# Fitting a helical minibinder to a UPF0102 protein

A phenylalanine on a loop marks one edge of this site on CDO73_20175, a UPF0102 protein from Saccharibacillus. Nearby, strands and short helical stretches mix hydrophobic side chains with charged ones. The starting design was a 77-residue minibinder with three helices.

Target sequence: MSDNERKTKEAPASAGAASLHRGPARTAYTRKEKGKAAEDAAALHLERNGWTVKERNWSCRTGELDLIAVRGETILFVEVRSRSGSGFGLPAESVDARKIRKVRHTAEAYLHRFGLSDRPIRFDVIAVMLGRNLEIRSLEQIEEAF

Starting binder: QESSLEKIVKRFIKLGKKFVKKYGISEKKMKKALKKLKKELEKAYKNGDFEDDDELEDFAWDMFWIMIAELKKAAKQ

Backbone model:
Amino acid sequence: MSDNERKTKEAPASAGAASLHRGPARTAYTRKEKGKAAEDAAALHLERNGWTVKERNWSCRTGELDLIAVRGETILFVEVRSRSGSGFGLPAESVDARKIRKVRHTAEAYLHRFGLSDRPIRFDVIAVMLGRNLEIRSLEQIEEAF
Amino acid sequence: QESSLEKIVKRFIKLGKKFVKKYGISEKKMKKALKKLKKELEKAYKNGDFEDDDELEDFAWDMFWIMIAELKKAAKQ
């Protein structure tokens, strides 16, 4: 394959070098695919524990929320974190964490928009460990994480 | 002068005490895991893997949540 690619010149490295390449590396999954697998597992876990998942990837001008769920009067905001391979990956494996400090701000926007500001709320993290074929090797819900 | 990494690790130590109590995690195992996390973050910081302190902090939190999840799972045995 590398014989087919002789272009070491021109394309200024600064333009659109979003290094998100996928080409023929079919044995590797993208961050988006890994995130979706982890999110699907997290949503299923919440449902099995009596929560109704109301929103996925809800966004507004201040940010994005991974999962929003309801049980009784309580509104739960869940941030999903996933890793593949060993528990402590190298930094080069990419950081895709959503900034926690913005999650509370965005949650407030959600509550205000839907008239839910007087409801009890909770913020949890669900950490998902994925295998190389996106199988769920483990899932843990960290309650009241932040 | 206290670095951004030191401030982050201090916050992790405080939160670790909360989760030791909440999930019955061994204090000894928590302390060992936090020490290992600190060393890994120091290594990544020295390697220049981050463009700014926000990126370092985001990565550190991600690793912290994975660490807590692993400790929580182990405590269930």
């Amino acid at each position: 394959m590398s014989d087919n690619e002789r272009k070491t010149k021109e394309a200024p490295a600064s333009a659109g070098a979003a290094s998100l390449h996928r080409g023929p590396a079919r044995t590797a999954y993208t961050r988006k695919e890994k995130g979706k697998a982890a999110e699907d597992a997290a949503a299923l876990h919440l449902e099995r524990n009596g929560w109704t998942v109301k929103e996925r990837n809800w966004s507004c001008r201040t940010g994005e929320l991974d999962l929003i769920a309801v049980r009784g009067e309580t509104i739960l905001f869940v941030e999903v974190r996933s890793r593949s391979g060993s528990g402590f990956g190298l930094p080069a494996e990419s950081v895709d964490a959503r900034k926690i400090r913005k999650v509370r701000h965005t949650a407030e926007a959600y509550l205000h928009r839907f008239g839910l500001s007087d409801r009890p709320i909770r913020f949890d993290v669900i950490a998902v460990m994925l295998g190389r074929n996106l199988e769920i090797r483990s899932l843990e819900q960290i309650e009241e994480a932040f | 002068q206290e670095s951004s990494l030191e401030k982050i690790v201090k916050r992790f130590i405080k939160l670790g005490k909360k989760f030791v109590k909440k999930y019955g995690i061994s204090e000894k195992k928590m302390k060992k895991a936090l020490k290992k996390l600190k060393k890994e973050l120091e290594k990544a910081y020295k390697n220049g893997d981050f463009e700014d302190d926000d990126e370092l902090e985001d990565f550190a939190w991600d690793m912290f949540w994975i660490m807590i999840a692993e400790l929580k799972k182990a405590a269930k045995q």

All structures and outcomes here were computed, and none was checked by experiment. Each mutant was made from the current lead, the best design up to that point, and compared with it. Residues numbered up to 77 belong to the binder, and higher numbers to the target.

## 1. Asp52Asn and Lys73Val

Asp52, in a binder loop, made no lasting target contact, while Lys73 on helix 3 lay against the target's Ser138 and Glu140. Relative to the starting design, the pair was predicted to disfavor complex formation. Asn52 stayed clear of the target, and Val73 touched only Glu140. A short, branched side chain may suit this polar patch poorly, but neither substitution was tested alone.

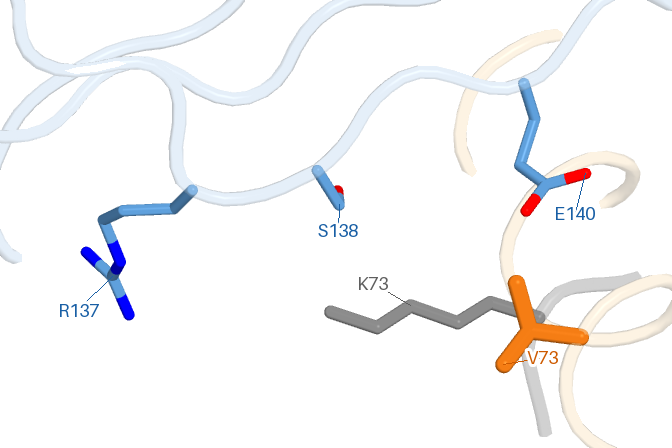
Lys73Val near the target's Ser138 and Glu140, with the old side chain in gray, the new one in orange and target residues in blue. In every panel, a dashed line is a polar contact in that particular model; the description keeps to bonds found in a majority of the models.

## 2. Ala44Leu

Ala44 on helix 2 had no regular partner on the target. The mutant was predicted to lose affinity. Leu44 only grazed the target's Leu90, while helix 3 lost contacts with Ala97 and Ser138, so the added bulk may have shifted the binder for little return.

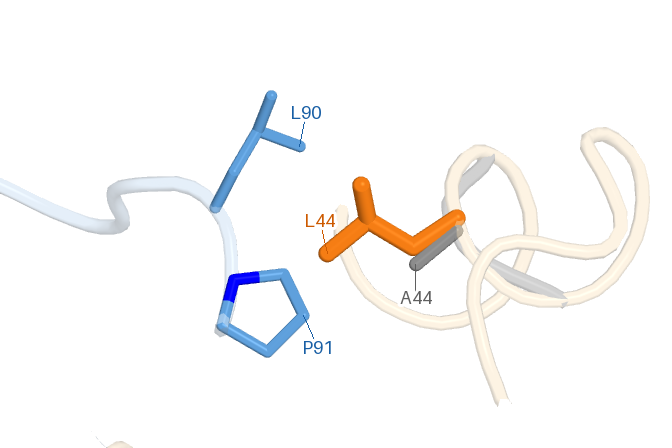
Ala44Leu beside the target's Leu90 and Pro91.

## 3. Trp65Phe

Trp65 on helix 3 sat in a hydrophobic pocket formed by the target's Ile100, Val125, Ile142 and Ala145. The computed verdict was an improved binder, and this became the current lead. Phe65 kept all those partners, while the binder's Phe19 reached Ala145 and Lys22 formed a salt bridge with Glu143. The smaller ring probably let helix 1 settle closer.

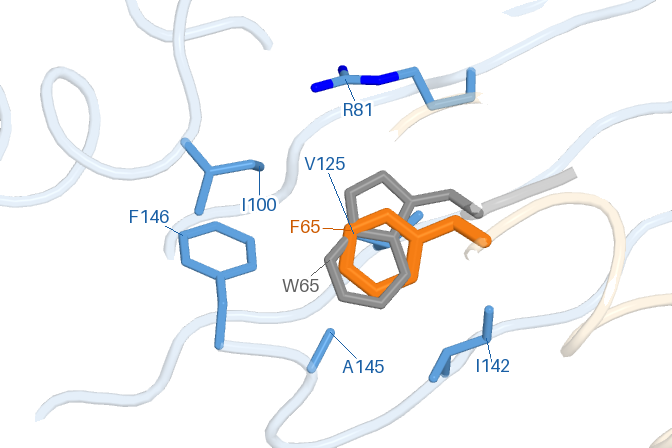
Trp65Phe among the target's Ile100, Val125, Ile142 and Ala145.

## 4. Asp58Glu

Asp58 on helix 3 rested against the target's Lys99. Taken on its own, the substitution appeared binding-neutral in the model and was not kept. Glu58 held on to Lys99, adding a salt bridge to Arg81 and a hydrogen bond to the Ile100 backbone. The cost of ordering a more flexible side chain may have offset those gains.

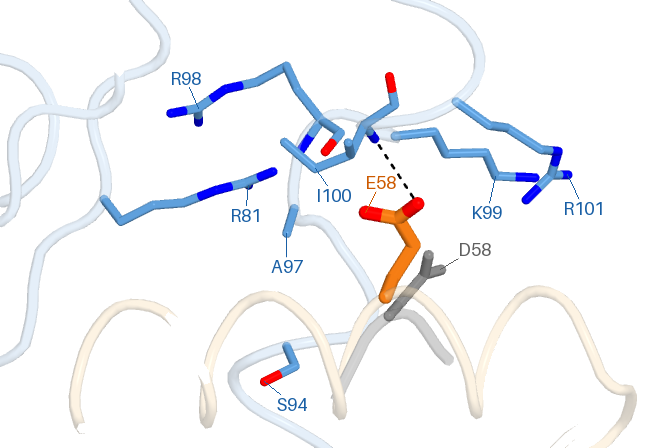
Asp58Glu with the target's Arg81, Lys99 and Ile100.

## 5. Phe65Leu

Phe65 occupied the pocket between the target's Ile100, Val125, Ile142 and Ala145. Leucine there weakened predicted binding sharply. The model could not place the binder reliably, leaving no contacts to interpret. Leucine is hydrophobic too, but perhaps lacked the size and flat face to fill the pocket.

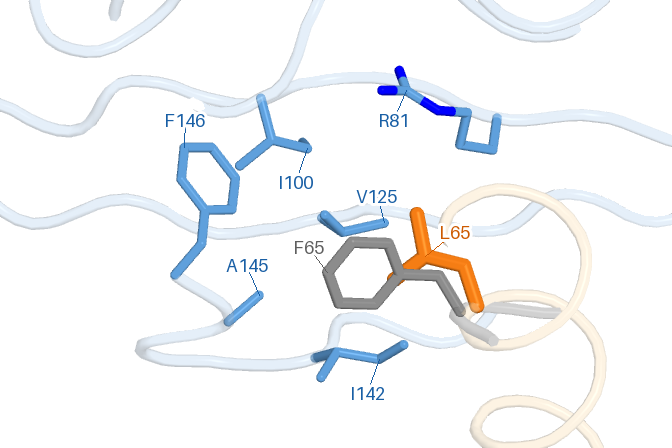
Phe65Leu overlaid on the lead's pose, among the target's Ile100, Val125, Ile142 and Ala145.

## 6. Ala69Lys and Glu70His

On helix 3, Ala69 sat against the target's Glu140, and Glu70 had no consistent partner. With both substitutions in the binder, predicted affinity fell steeply, and no trustworthy binding arrangement emerged. Lysine may not have fitted where alanine lay close to the strand, although His70 could also have been responsible.

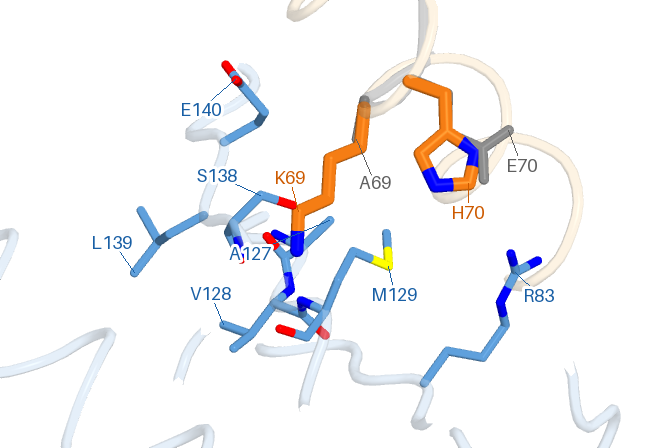
Ala69Lys and Glu70His overlaid on the lead's pose, near the target's Arg83, Met129 and Glu140.

## 7. Asp58Lys

Here the binder's Asp58, next to the target's Lys99, had its charge reversed. Relative to the current lead, this seemed strongly to disfavor the modelled complex. Lys58 turned to Ser94 and Asp96, and Phe65 lost touch with Ile100. Repulsion from the target's Lys99 and Arg101 was a likely cause.

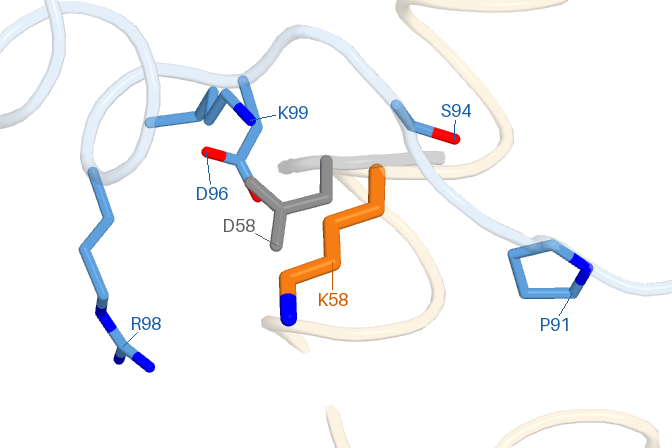
Asp58Lys near the target's Ser94, Asp96 and Lys99.

## 8. Glu57Asn and Asp58Tyr

The binder's Glu57 formed a salt bridge with the target's Arg101, and Asp58 touched Lys99. The double mutant was expected to lose much of its affinity. Asn57 found no partner, and Tyr58 moved to Val95 and Asp96. Asp54 lost its bridge to Arg101, and both Trp61 and Phe65 left Ile100. Removing acids from beside a basic patch plausibly hurt, as might the bulky ring.

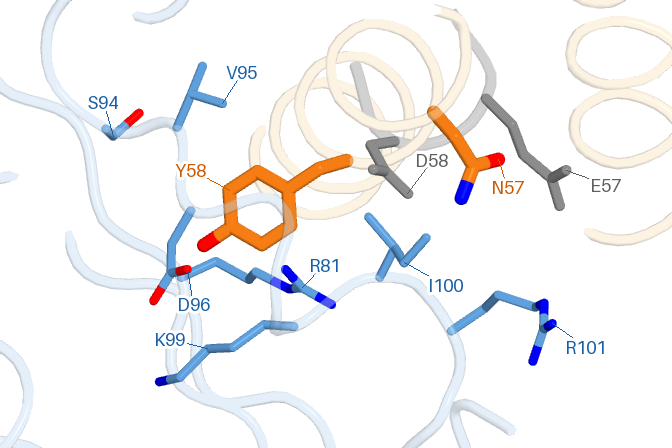
Glu57Asn and Asp58Tyr near the target's Val95, Asp96, Lys99 and Arg101.

## 9. Leu15Lys and Lys36Asp

Leu15 on helix 1 only brushed the target's Ala145, and Lys36 on helix 2 had no persistent contact in this lead. The prediction was an improved binder, and both substitutions were carried forward. Lys15 hydrogen-bonded to the Ala145 backbone, while Asp36 just reached Phe88. Asp62 and Ile66 also gained packing against Arg81, though salt bridges to Arg101 were lost. Lysine may suit the exposed backbone near the target's C-terminus, but the credit could not be divided.

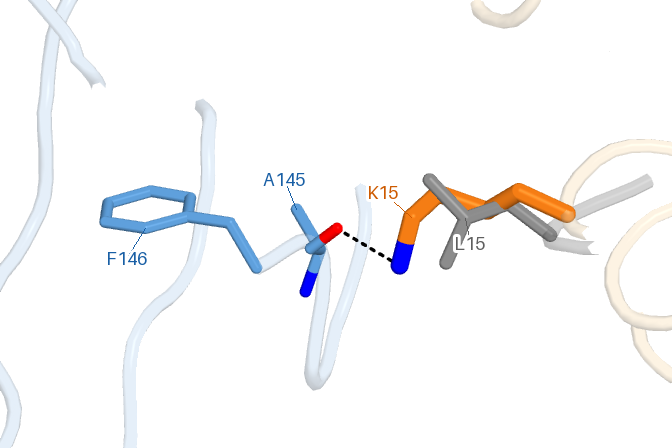
Leu15Lys beside the target's Ala145 and Phe146.

## 10. Phe19Met and Lys73Ala

Phe19 on helix 1 leaned on the target's Ile142, and Lys73 lay across Ser138 and Glu140. Taken together, the substitutions appeared to disfavor binding in the model. Met19 still met Ile142, while Ala73 retained only Glu140. Trading a rigid ring for a flexible chain, or shortening the lysine, could each have loosened the fit.

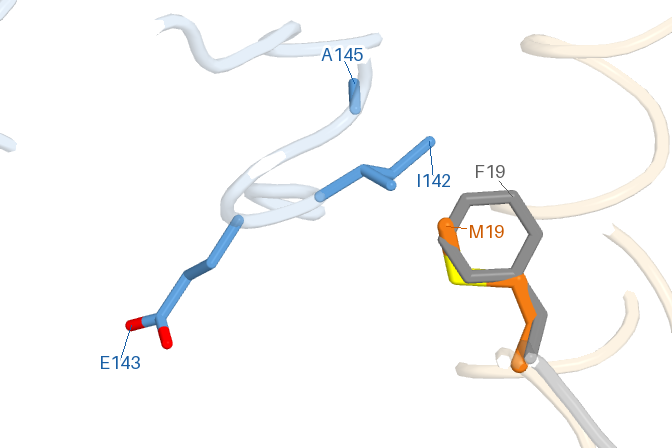
Phe19Met near the target's Ile142, Glu143 and Ala145.

## 11. Asp58Glu in the new background

In the current lead, Asp58 touched the target's Lys99 and also formed a salt bridge with Arg101. This time, glutamate weakened predicted binding. Glu58 kept both partners and hydrogen-bonded to the Ile100 backbone, but Phe65 lost contact with Ile100. The longer acid may have disturbed the pocket here, a reminder that a substitution's effect can depend on its background.

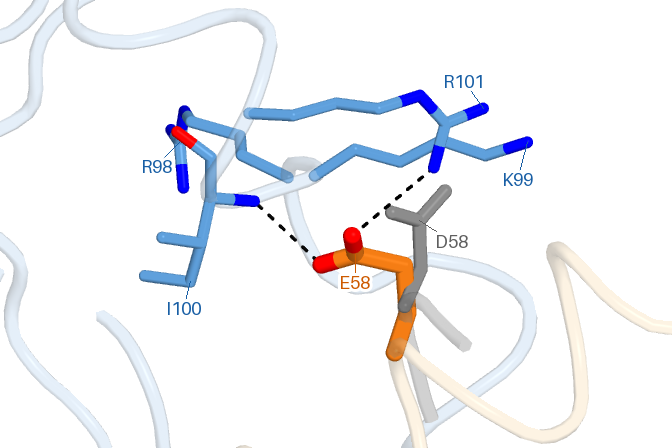
Asp58Glu with the target's Lys99, Ile100 and Arg101.

## 12. Asp54Glu and Asp62Asn

On helix 3, Asp54 lay against the target's Arg101, and Asp62 formed a salt bridge with Arg81. With both substitutions, predicted affinity held, and the lead was unchanged. Glu54 only skimmed Arg101. Asn62 hydrogen-bonded to Arg81 and to the backbone of Asp96 and Arg98, which may have compensated for the lost charge pair.

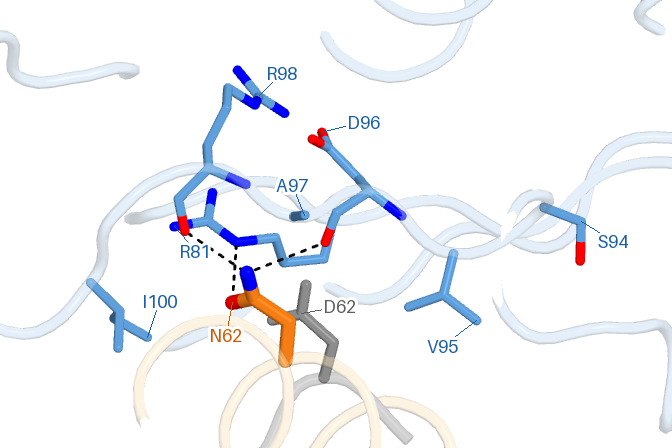
Asp62Asn with the target's Arg81, Asp96, Ala97 and Arg98.

## 13. Phe65Tyr

This substitution added a hydroxyl to the binder's ring among the target's Ile100, Val125, Ile142 and Ala145. Against the current lead, it was predicted to disfavor complex formation. Tyr65 kept those contacts and hydrogen-bonded to the Ala145 backbone. That bond probably did not repay the cost of burying a polar group.

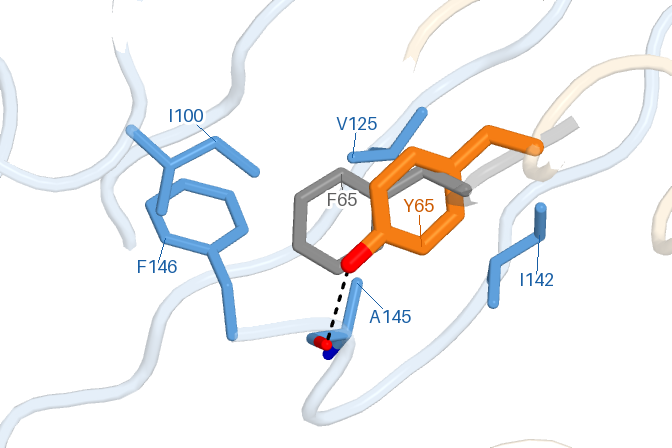
Phe65Tyr among the target's Ile100, Val125, Ile142 and Ala145.

## 14. Lys72Met

Lys72 on helix 3 lay along the target's Glu140, formed a salt bridge with it and hydrogen-bonded to the Gln141 backbone. The mutant was predicted to gain affinity and became the current lead. Met72 kept only the packing against Glu140. The contacts did not explain the gain, though an uncharged chain may be easier to bury against the strand.

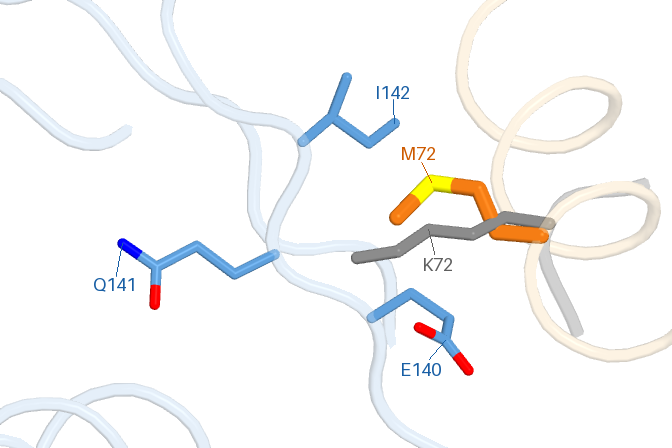
Lys72Met beside the target's Glu140, Gln141 and Ile142.

## 15. Ile68Phe

Ile68 on helix 3 touched the target's Ile142. The computed verdict was a severely impaired binder. Phe68 still met Ile142, but Lys15 lost its hydrogen bond to Ala145. With the binder's Phe19, Tyr23 and Phe65 already around Ile142, another ring may have caused crowding.

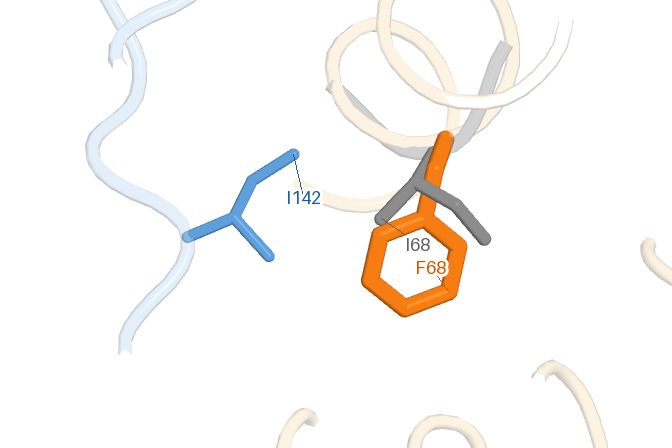
Ile68Phe against the target's Ile142.

## 16. Asp54Glu

The binder's Asp54 rested against the target's Arg101. Taken on its own, glutamate appeared binding-neutral in the prediction and was not adopted. Glu54 added a salt bridge to Arg101, but such exposed pairs compete with water and may contribute little.

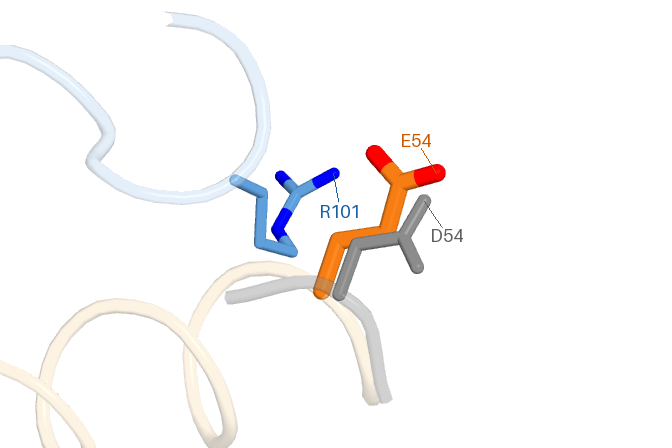
Asp54Glu beside the target's Arg101.

## 17. Ala44Asn and Lys76Arg

The binder's Ala44 stood clear of the target, while Lys76 formed a salt bridge with the target's Glu140. The pair left predicted binding essentially unchanged, so the lead stayed. Asn44 reached Pro91, and Arg76 preserved the bridge, suggesting that either base could serve there.

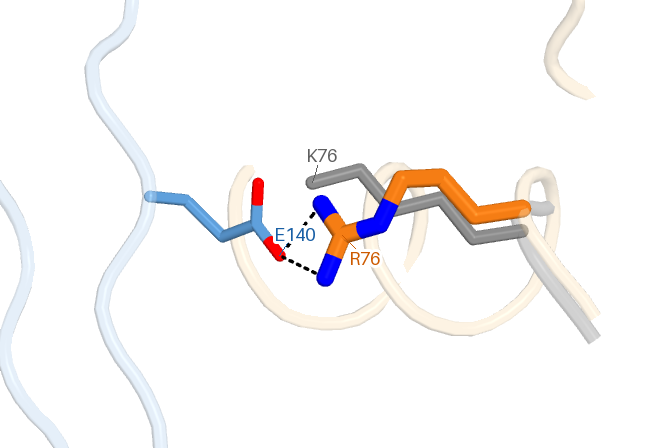
Lys76Arg beside the target's Glu140.

## 18. Tyr23Trp

Tyr23 on helix 1 lay against the target's Ile142 and hydrogen-bonded to the Glu143 backbone. With tryptophan in its place, predicted affinity fell. Trp23 touched Glu143 but lost both original interactions, probably because it lacked tyrosine's shape and well-placed hydroxyl.

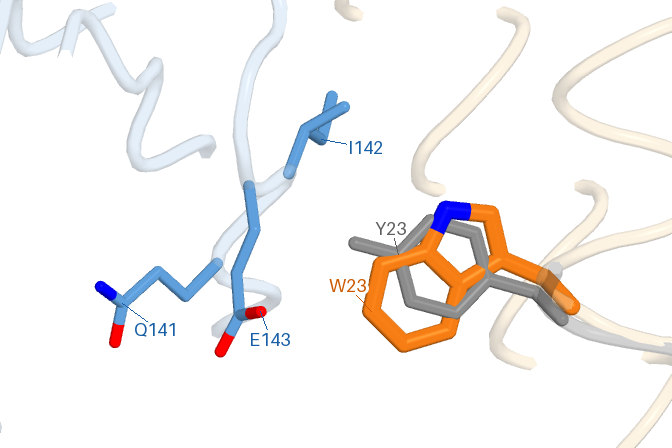
Tyr23Trp near the target's Ile142 and Glu143.

## 19. Lys73Asn

In the current lead, Lys73 touched only the target's Ser138. Asparagine seemed to leave the modelled complex about as favorable as before and was not kept. Asn73 contacted Glu140 instead, suggesting that this position did not need a positive charge.

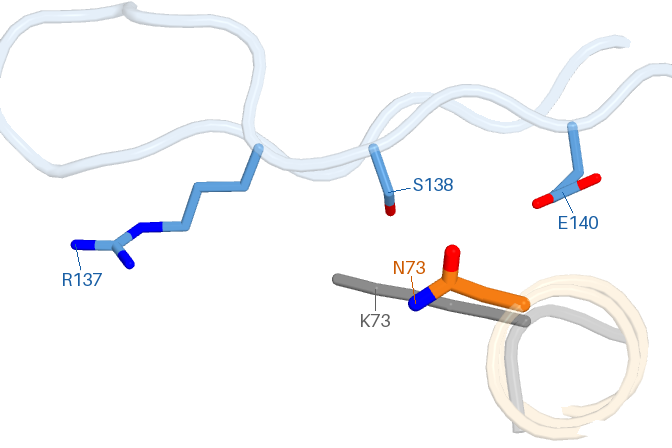
Lys73Asn near the target's Ser138 and Glu140.

## The final design

The best design overall was mutant 14, carrying Leu15Lys, Lys36Asp, Trp65Phe and Lys72Met. It was predicted to bind far better than the starting design, with a confidently modelled interface.

Final binder: QESSLEKIVKRFIKKGKKFVKKYGISEKKMKKALKDLKKELEKAYKNGDFEDDDELEDFAWDMFFIMIAELMKAAKQ

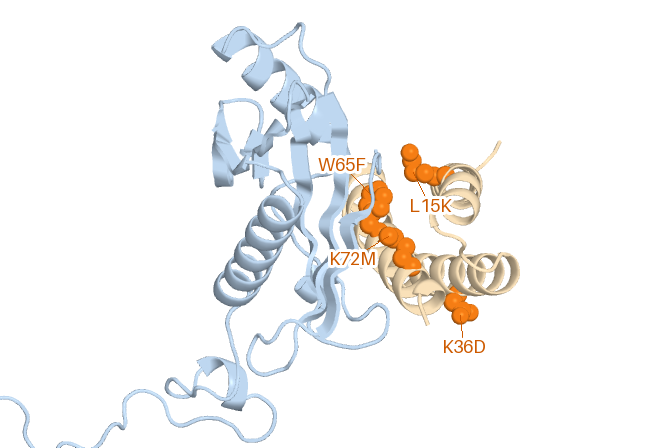
The final complex, with the target in pale blue, the binder in pale orange and the side chains that differ from the start as orange spheres.

## What this target wants

The predictions favored a hydrophobic center on helix 3. Phenylalanine at binder position 65 suited the target's Ile100, Val125, Ile142 and Ala145 better than tryptophan or tyrosine, and far better than leucine. The binder's Phe19, Tyr23 and Ile68 surrounded Ile142, where larger replacements at 23 or 68 fared worse. Leu37, Met63 and Met67 covered the target's Phe88, although they were never varied.

Toward the target's basic patch of Arg81, Lys99 and Arg101, the predictions favored acids, especially aspartate at binder position 58. Position 54 accepted either acid, and asparagine at 62 was tolerated in a double mutant. Along Glu140, the best model had alanine at 69, methionine at 72 and a base at 76, with a polar residue nearby at 73. Lys15, introduced together with Asp36, reached the Ala145 backbone.

The predictions argued against a positive charge at 58, leucine at 44, crowding around Ile142 and, less certainly, a large residue at 69. Extra hydrogen bonds and salt bridges were an unreliable guide, and how side chains fitted in and around the pocket seemed to matter more.